# Mutating a minibinder against Acetobacter single-stranded DNA-binding protein

The target is the single-stranded DNA-binding protein of Acetobacter.

Target sequence: MPSVHVLTGHIGKNPEVHTFESGKQKASFSVAVNAGYMKDGEWQDETDWHDVVTFSPELIEKLTANPVKGRLVQVTGPLKPRKYTKQGESSPRTSWETIAFSRASVVFLGGKNTENDGGDNAG

Starting binder sequence: SIVERLARQFGFSEREFRRFLRKHLRAQRAGRFGELSPDDRELFLLIIDILRFFMSPRAFRRFIRSVRADQ

The two are predicted to dock like this:
């Protein structure tokens, strides 16, 4: 069974959207998650970057209706490996992506906005 | 069903989804996969990868067999 991964953090850049010849779409973005820790009595700032992909037309519309760079979000979905080969290399690389399957898989957070997709915080 | 949900997640109706898959599966069997759109081949392979990730091997094979049996 695939695991369910939950991320809370800030969107790095506005999502990149690819439109396939069939008209179907894929959107991807990254989320900066605070990963700071204490070392020798001093706080160390650290950020973990998590990749998110979606194929959901409803979610893509939600993510592209307005600029979302820097928005605080919660993302829910399975964590899946993806293999690819960089041009000029013979060995595949692995990246890990959280798949956001539905409009509800990405929830915008923040006290200043209580839109319908943001109301899930209280649930 | 899991298949209906996954089809919707890619922006397909179930009918479109099965037709898209059947087209690419037929091309693979015929050795003509390379003649299809490179872009849509990438989408097809992505869909297959995700189906295998969520489905047991038996359920996956059963689904693929059902797609091949479509008219």
């Amino acid at each position: 069974m695939p695991s369910v991964h939950v991320l809370t953090g800030h969107i790095g850049k506005n999502p990149e959207v690819h439109t396939f010849e069939s008209g179907k779409q894929k959107a991807s973005f990254s989320v900066a998650v605070n990963a700071g820790y204490m070392k020798d009595g001093e706080w160390q700032d650290e950020t973990d970057w998590h990749d998110v992909v979606t194929f959901s037309p409803e979610l893509i519309e939600k993510l592209t209706a307005n600029p979302v760079k820097g928005r605080l979000v919660q993302v829910t979905g399975p964590l899946k490996p993806r293999k690819y080969t960089k041009q000029g290399e013979s060995s595949p690389r692995t990246s890990w992506e959280t798949i956001a399957f539905s409009r509800a898989s990405v929830v915008f957070l923040g006290g200043k906005n209580t839109e319908n997709d943001g109301g899930d915080n209280a649930g | 069903s899991i298949v209906e949900r996954l089809a919707r997640q890619f922006g397909f109706s179930e009918r479109e989804f099965r037709r898209f898959l059947r087209k690419h599966l037929r091309a693979q069997r015929a050795g003509r996969f390379g003649e299809l759109s490179p872009d849509d081949r990438e989408l097809f392979l992505l869909i297959i990868d995700i189906l295998r990730f969520f489905m047991s091997p038996r359920a996956f094979r059963r689904f693929i067999r059902s797609v091949r049996a479509d008219q």

Every structure and outcome here reflects how a prediction model sees the interface, and none comes from a laboratory measurement.

## G11E + S37R

The first mutant, G11E + S37R, is a far poorer predicted binder than the starting design. Both positions lie in binder loops, where the Gly11 backbone hydrogen-bonds to target Lys24 and Ser37 to target Glu21. The new charges look complementary to those partners, yet the mutant cannot be placed reliably. One or both loops may need a small residue.

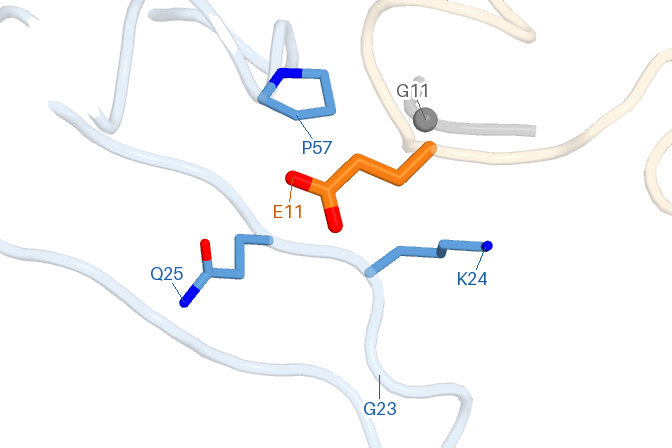
G11E laid onto the earlier pose, with the old residue gray, the new one orange and target Gly23, Lys24, Gln25 and Pro57 blue. Only one of the repeated predictions is pictured each time, with dashes for its possible hydrogen bonds; a bond that most other predictions lack is treated as absent in the text.

## L46N + F53H

L46N + F53H, in helix 3, is expected to enhance affinity and is carried forward. Asn46 lies against target Phe55, as leucine did. His53 keeps target Pro2 but trades Lys80 and Pro81 for Pro78. Elsewhere, binder Gln9 adds a hydrogen bond to target Ser56, and binder Glu42 forms a salt bridge with target Lys26. Both sites appear to accept polar residues, though neither mutation can be credited separately.

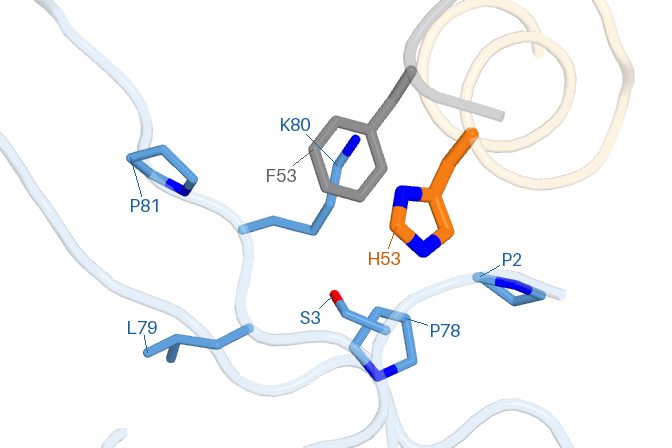
F53H beside target Pro2, Pro78, Lys80 and Pro81.

## L6Y + F12L

Against the best design so far, L6Y + F12L is expected to reduce affinity sharply. Leu6 in helix 1 rests on target Phe101, and Phe12 in the following loop on target Lys24. The mutant has no dependable binding position, so its contacts cannot show which mutation is responsible.

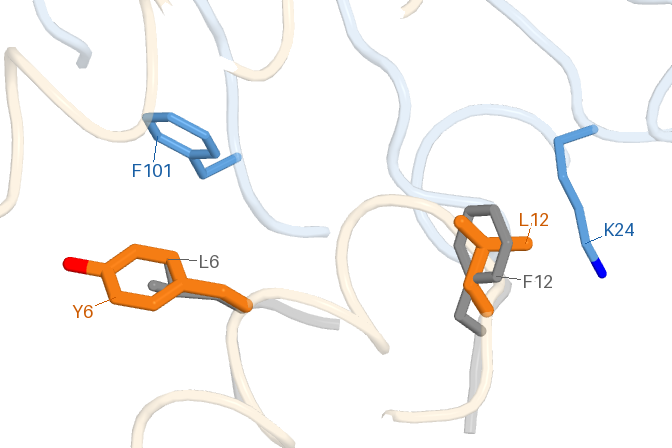
L6Y and F12L with target Phe101 and Lys24.

## D39N + D40P

D39N + D40P gives a much poorer predicted binder, whose placement is uncertain. In helix 3, Asp39 hydrogen-bonds to target His18, and Asp40 to the backbone of target Glu21 and Ser22. The mutant removes both charges, and proline has no side-chain acceptor, so this polar network probably suffers.

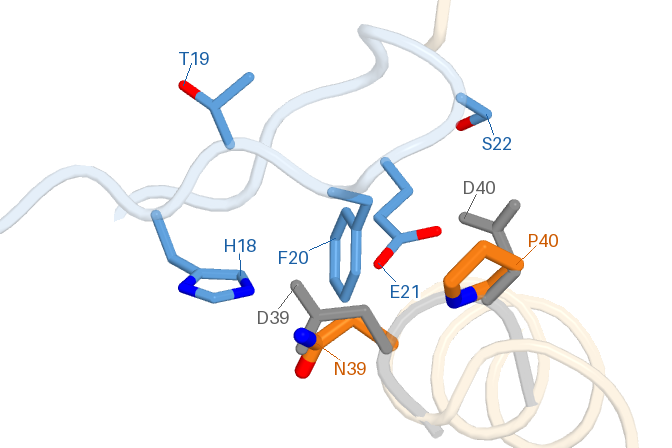
D39N and D40P laid onto the earlier pose, beside target His18 through Ser22.

## Q9F + E42R

Q9F + E42R is a far better predicted binder and becomes the best design so far. In helix 1, Phe9 preserves the backbone hydrogen bond to target Ser56. Whereas glutamine lay against target Phe101 and Ser102, the ring contacts Thr54, Phe55, Ser56, Ile99 and Phe101. In helix 3, Arg42 gives up the salt bridge to target Lys26 and only grazes His18 and Phe20. Covering the largely hydrophobic patch is the likely benefit, although the pair does not isolate it.

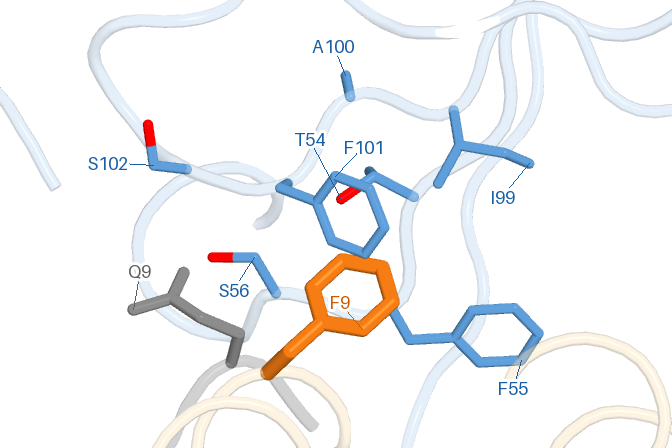
Q9F among target Thr54, Phe55, Ser56, Ile99 and Phe101.

## F9L + D40E

Affinity is expected to fall with F9L + D40E. Binder Leu9 retains only target Phe101 and loses the backbone bond to Ser56. Binder Glu40 adds hydrogen bonds to target Glu21 and Ser22, while remaining near the negative charge of Glu21. The contacts suggest that leucine covers too little of the patch the ring occupied.

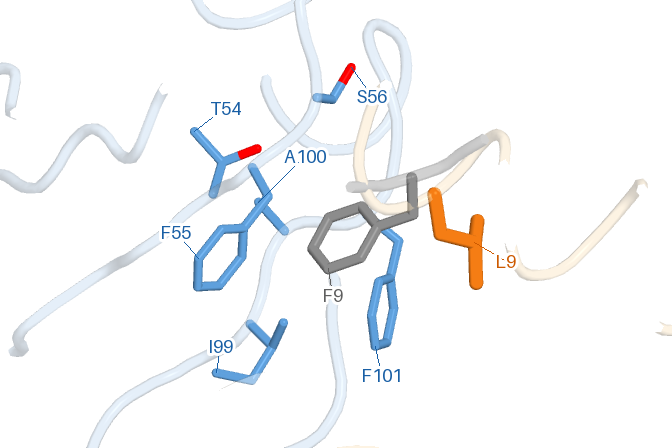
F9L with target Phe55, Ser56, Ile99 and Phe101.

## L6Y

On its own, L6Y is expected to enhance affinity, and it is kept. Binder Leu6 has only marginal contact with target Phe101 in this background, whereas tyrosine lies against it, plausibly because its ring reaches farther. This casts suspicion on F12L in the earlier pair, although the binder has changed in between.

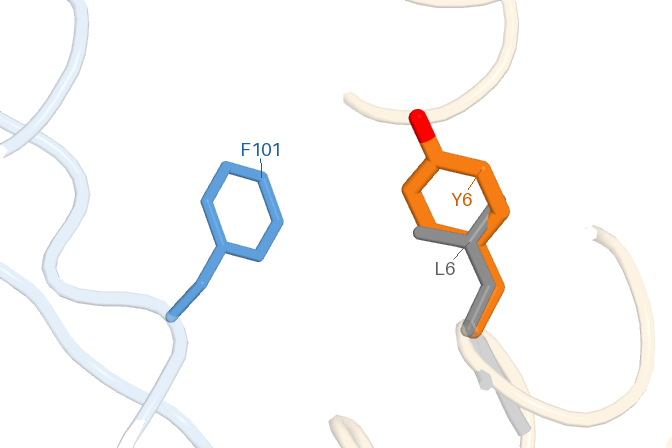
L6Y next to target Phe101.

## D39N + F54H

The D39N + F54H mutant is a far poorer predicted binder, with no settled position on the target. Phe54, in helix 3, nestles among target Pro2, Pro78, Lys80, Ile99 and Phe101, a mostly nonpolar site that may suit histidine badly. Neutralizing binder Asp39 could also disturb its bonds to target His18 and the Glu21 backbone.

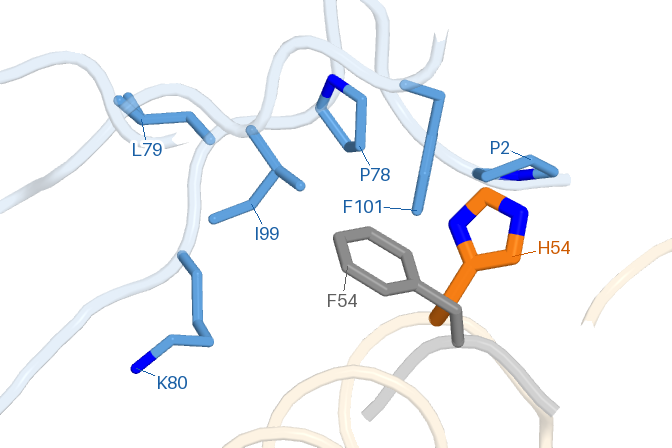
F54H among target Pro2, Pro78, Lys80, Ile99 and Phe101.

## I50A

I50A alone is expected to reduce affinity greatly. From helix 3, Ile50 spans target Phe55, Lys80 and Phe101, while alanine merely brushes Lys80. Binder Phe9 also loses some packing, and binder Asp39 its bond to target His18. The branched side chain thus seems to seat the wider interface as well as fill its own site.

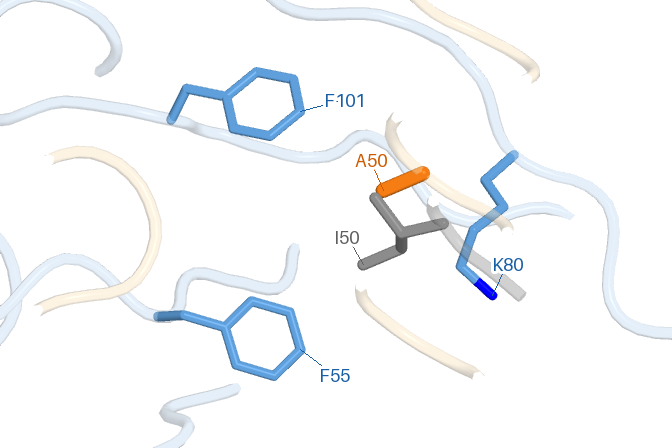
I50A with target Phe55, Lys80 and Phe101.

## E16Y + L43E

A much poorer predicted binder results from E16Y + L43E, and no reliable complex emerges. Tyrosine cannot reproduce the salt bridge from Glu16, in helix 2, to target Lys24. Leu43, in helix 3, sits against target Phe20, Lys24 and Phe55, where burying a carboxylate beside two aromatic rings is probably costly.

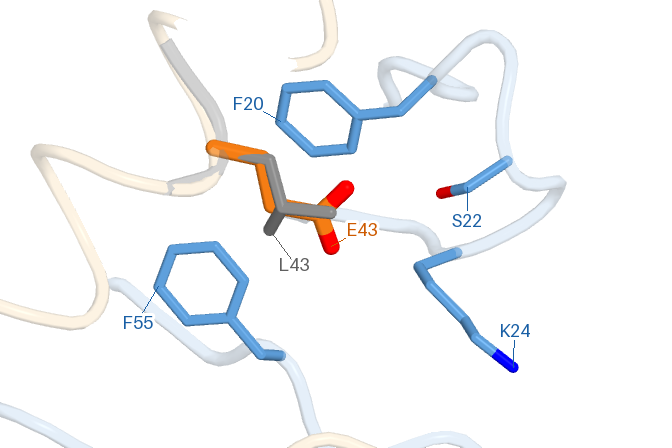
L43E laid onto the earlier pose, near target Phe20, Lys24 and Phe55.

## D39R + L43W

D39R + L43W is expected to reduce affinity severely, and the binding mode is unresolved. Arginine reverses the binder's charge beside target His18, while tryptophan adds bulk beside target Phe20 and Phe55. Either could dislodge this end of helix 3.

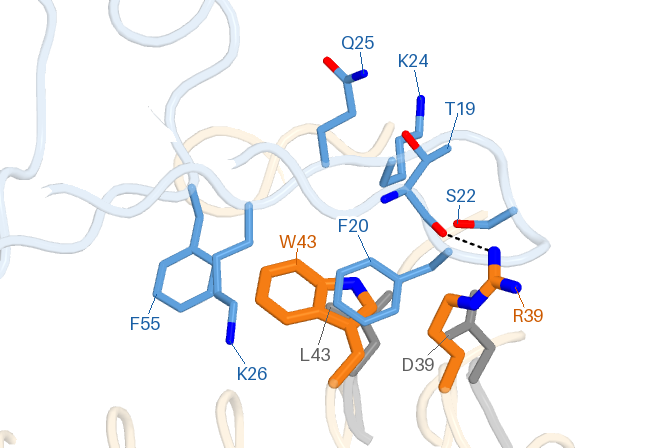
D39R and L43W with target Thr19, Phe20, Lys24 and Phe55.

## E16D

E16D leaves predicted affinity about the same and is not adopted. The shorter Asp16 loses the salt bridge to target Lys24 and finds no other lasting partner. That ion pair apparently contributes little, as is common when water competes for the charges.

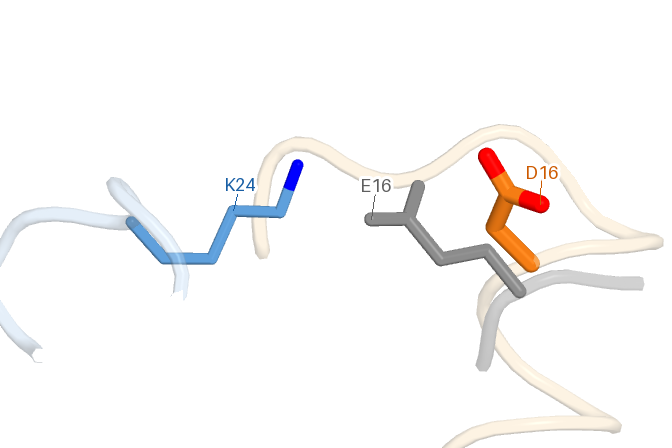
E16D near target Lys24.

## D39R + D40E

With D39R + D40E, the design is a far poorer predicted binder and cannot be positioned with confidence. Both binder aspartates hydrogen-bond to the target stretch from His18 to Ser22. Glu40 made such bonds in an earlier mutant, so the long, positive Arg39 is the likelier cause.

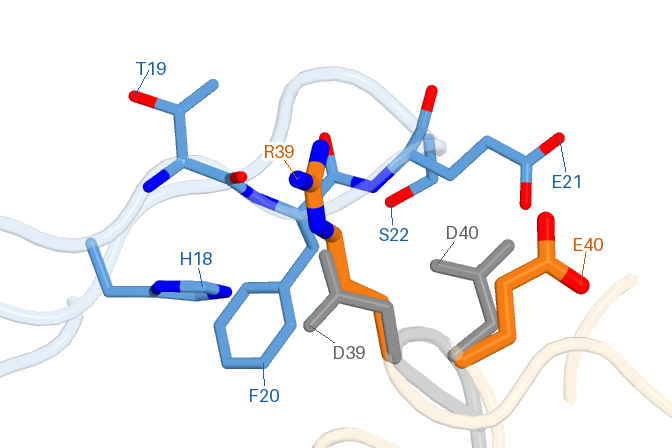
D39R and D40E laid onto the earlier pose, along target His18 through Ser22.

## F9L + D40F

A large reduction in affinity is expected from F9L + D40F, for which no trustworthy arrangement appears. The binder again loses the ring covering target Phe55 and Ile99. Unlike glutamate, Phe40 also cannot accept a hydrogen bond from the backbone of target Ser22, which may explain why the drop is steeper than with F9L + D40E.

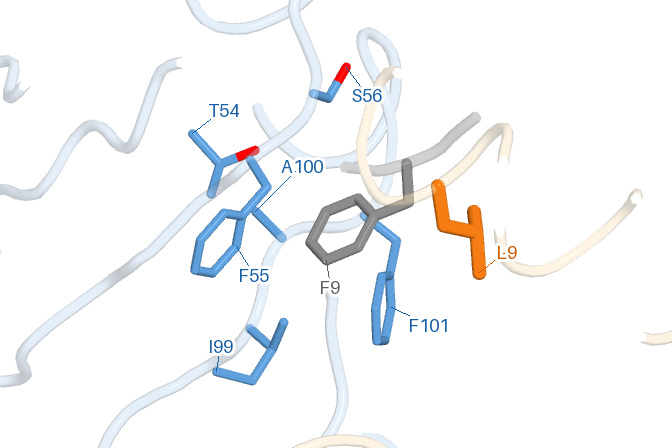
F9L beside target Thr54, Phe55, Ile99 and Phe101.

## L43W

L43W by itself makes a much poorer predicted binder. Binder Leu43 fits against target Phe20, Lys24 and Phe55, but with tryptophan the complex is ill defined. Hydrophobicity alone appears insufficient, and the double ring is probably too large for the space.

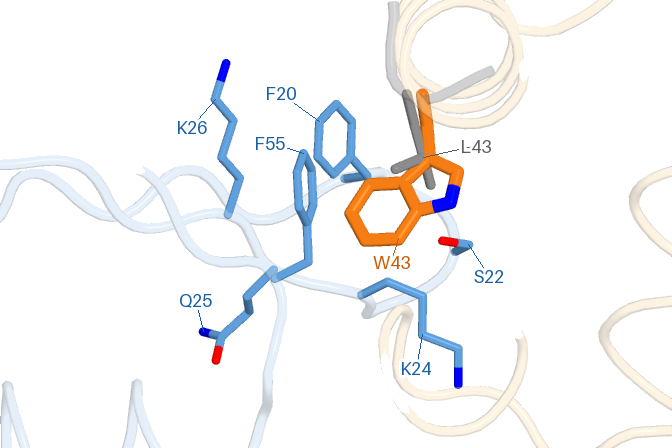
L43W among target Phe20, Lys24, Lys26 and Phe55.

## F54V

F54V is expected to reduce affinity. Valine keeps target Pro2, Pro78 and Phe101 but no longer reaches Lys80 or Ile99. Binder Ile50 and His53 gain contacts while Tyr6 and Phe9 lose some, suggesting that helix 3 resettles around the smaller residue at the expense of helix 1.

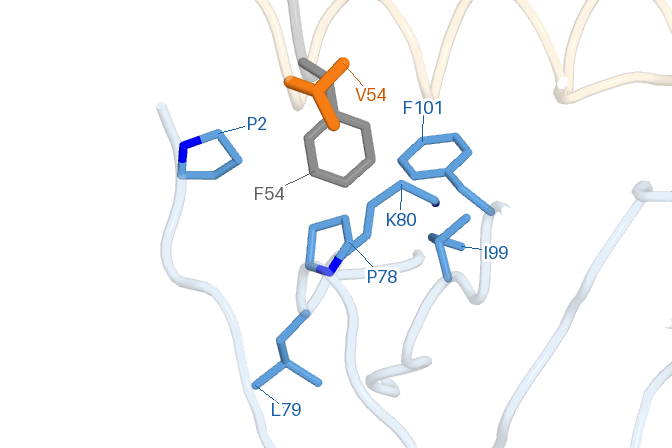
F54V with target Pro2, Pro78, Lys80, Ile99 and Phe101.

## R8M + R42Q

Predicted affinity is essentially unchanged by R8M + R42Q, so the best design so far stands. Position 8 in helix 1 only skims target Pro57 with either side chain, and binder Gln42, like arginine, makes glancing contact with target Phe20. Neither positive charge seems important.

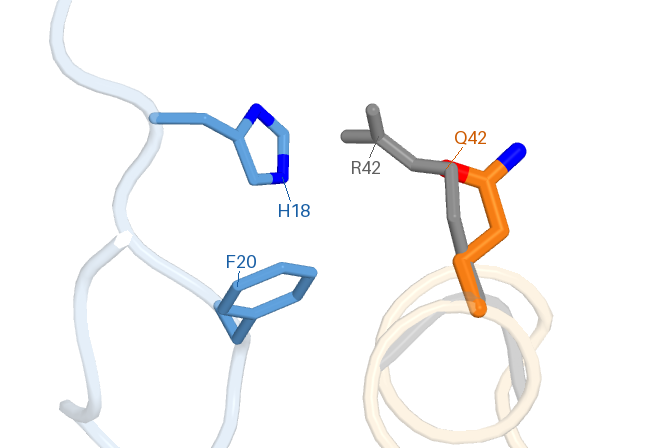
R42Q near target His18 and Phe20.

## D40E + L43A

D40E + L43A is a far poorer predicted binder, lacking a clear binding position. Alanine would vacate much of the space that binder Leu43 fills against target Phe20 and Phe55. That gap is a plausible cause, although the longer acid near target Ser22 may contribute.

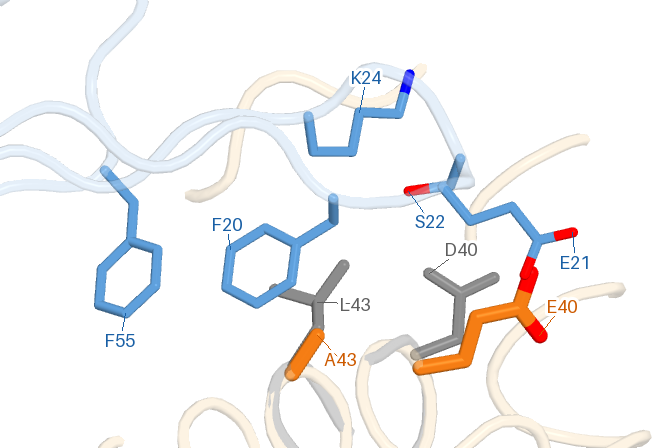
D40E and L43A laid onto the earlier pose, with target Phe20, Glu21, Ser22, Lys24 and Phe55.

## The final design

The best design overall carries L6Y + Q9F + E42R + L46N + F53H. It is a far better predicted binder than the starting design, with a confidently modelled interface.

Final sequence: SIVERYARFFGFSEREFRRFLRKHLRAQRAGRFGELSPDDRRLFLNIIDILRHFMSPRAFRRFIRSVRADQ

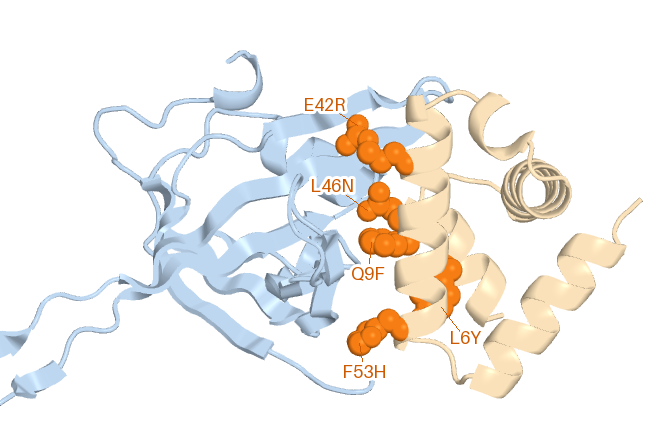
The whole final complex, with the target pale blue, the binder pale orange and side chains that differ from the start as orange spheres.

## What this target wants from a binder

The predictions favor broad hydrophobic coverage of target Phe55, Ile99 and Phe101. The binder supplies it through aromatic rings at positions 6, 9 and 54 and isoleucine at 50. At binder position 43, beside target Phe20 and Phe55, they favor leucine: mutants with a larger, smaller or charged residue all fare much worse, though only tryptophan is tested alone.

Along target His18 to Ser22, the predictions favor keeping the hydrogen-bonding binder residues Ser37, Asp39 and Asp40, and near target Lys24 the binder's Gly11 and Phe12. The evidence for all five comes from paired mutations.

Binder positions 46 and 53 accept polar side chains, and 8, 16 and 42 tolerate some change. The salt bridges to target Lys24 and Lys26 appear dispensable. The changes to avoid are shrinking the central hydrophobic side chains, crowding position 43 and removing the acids at 39 and 40.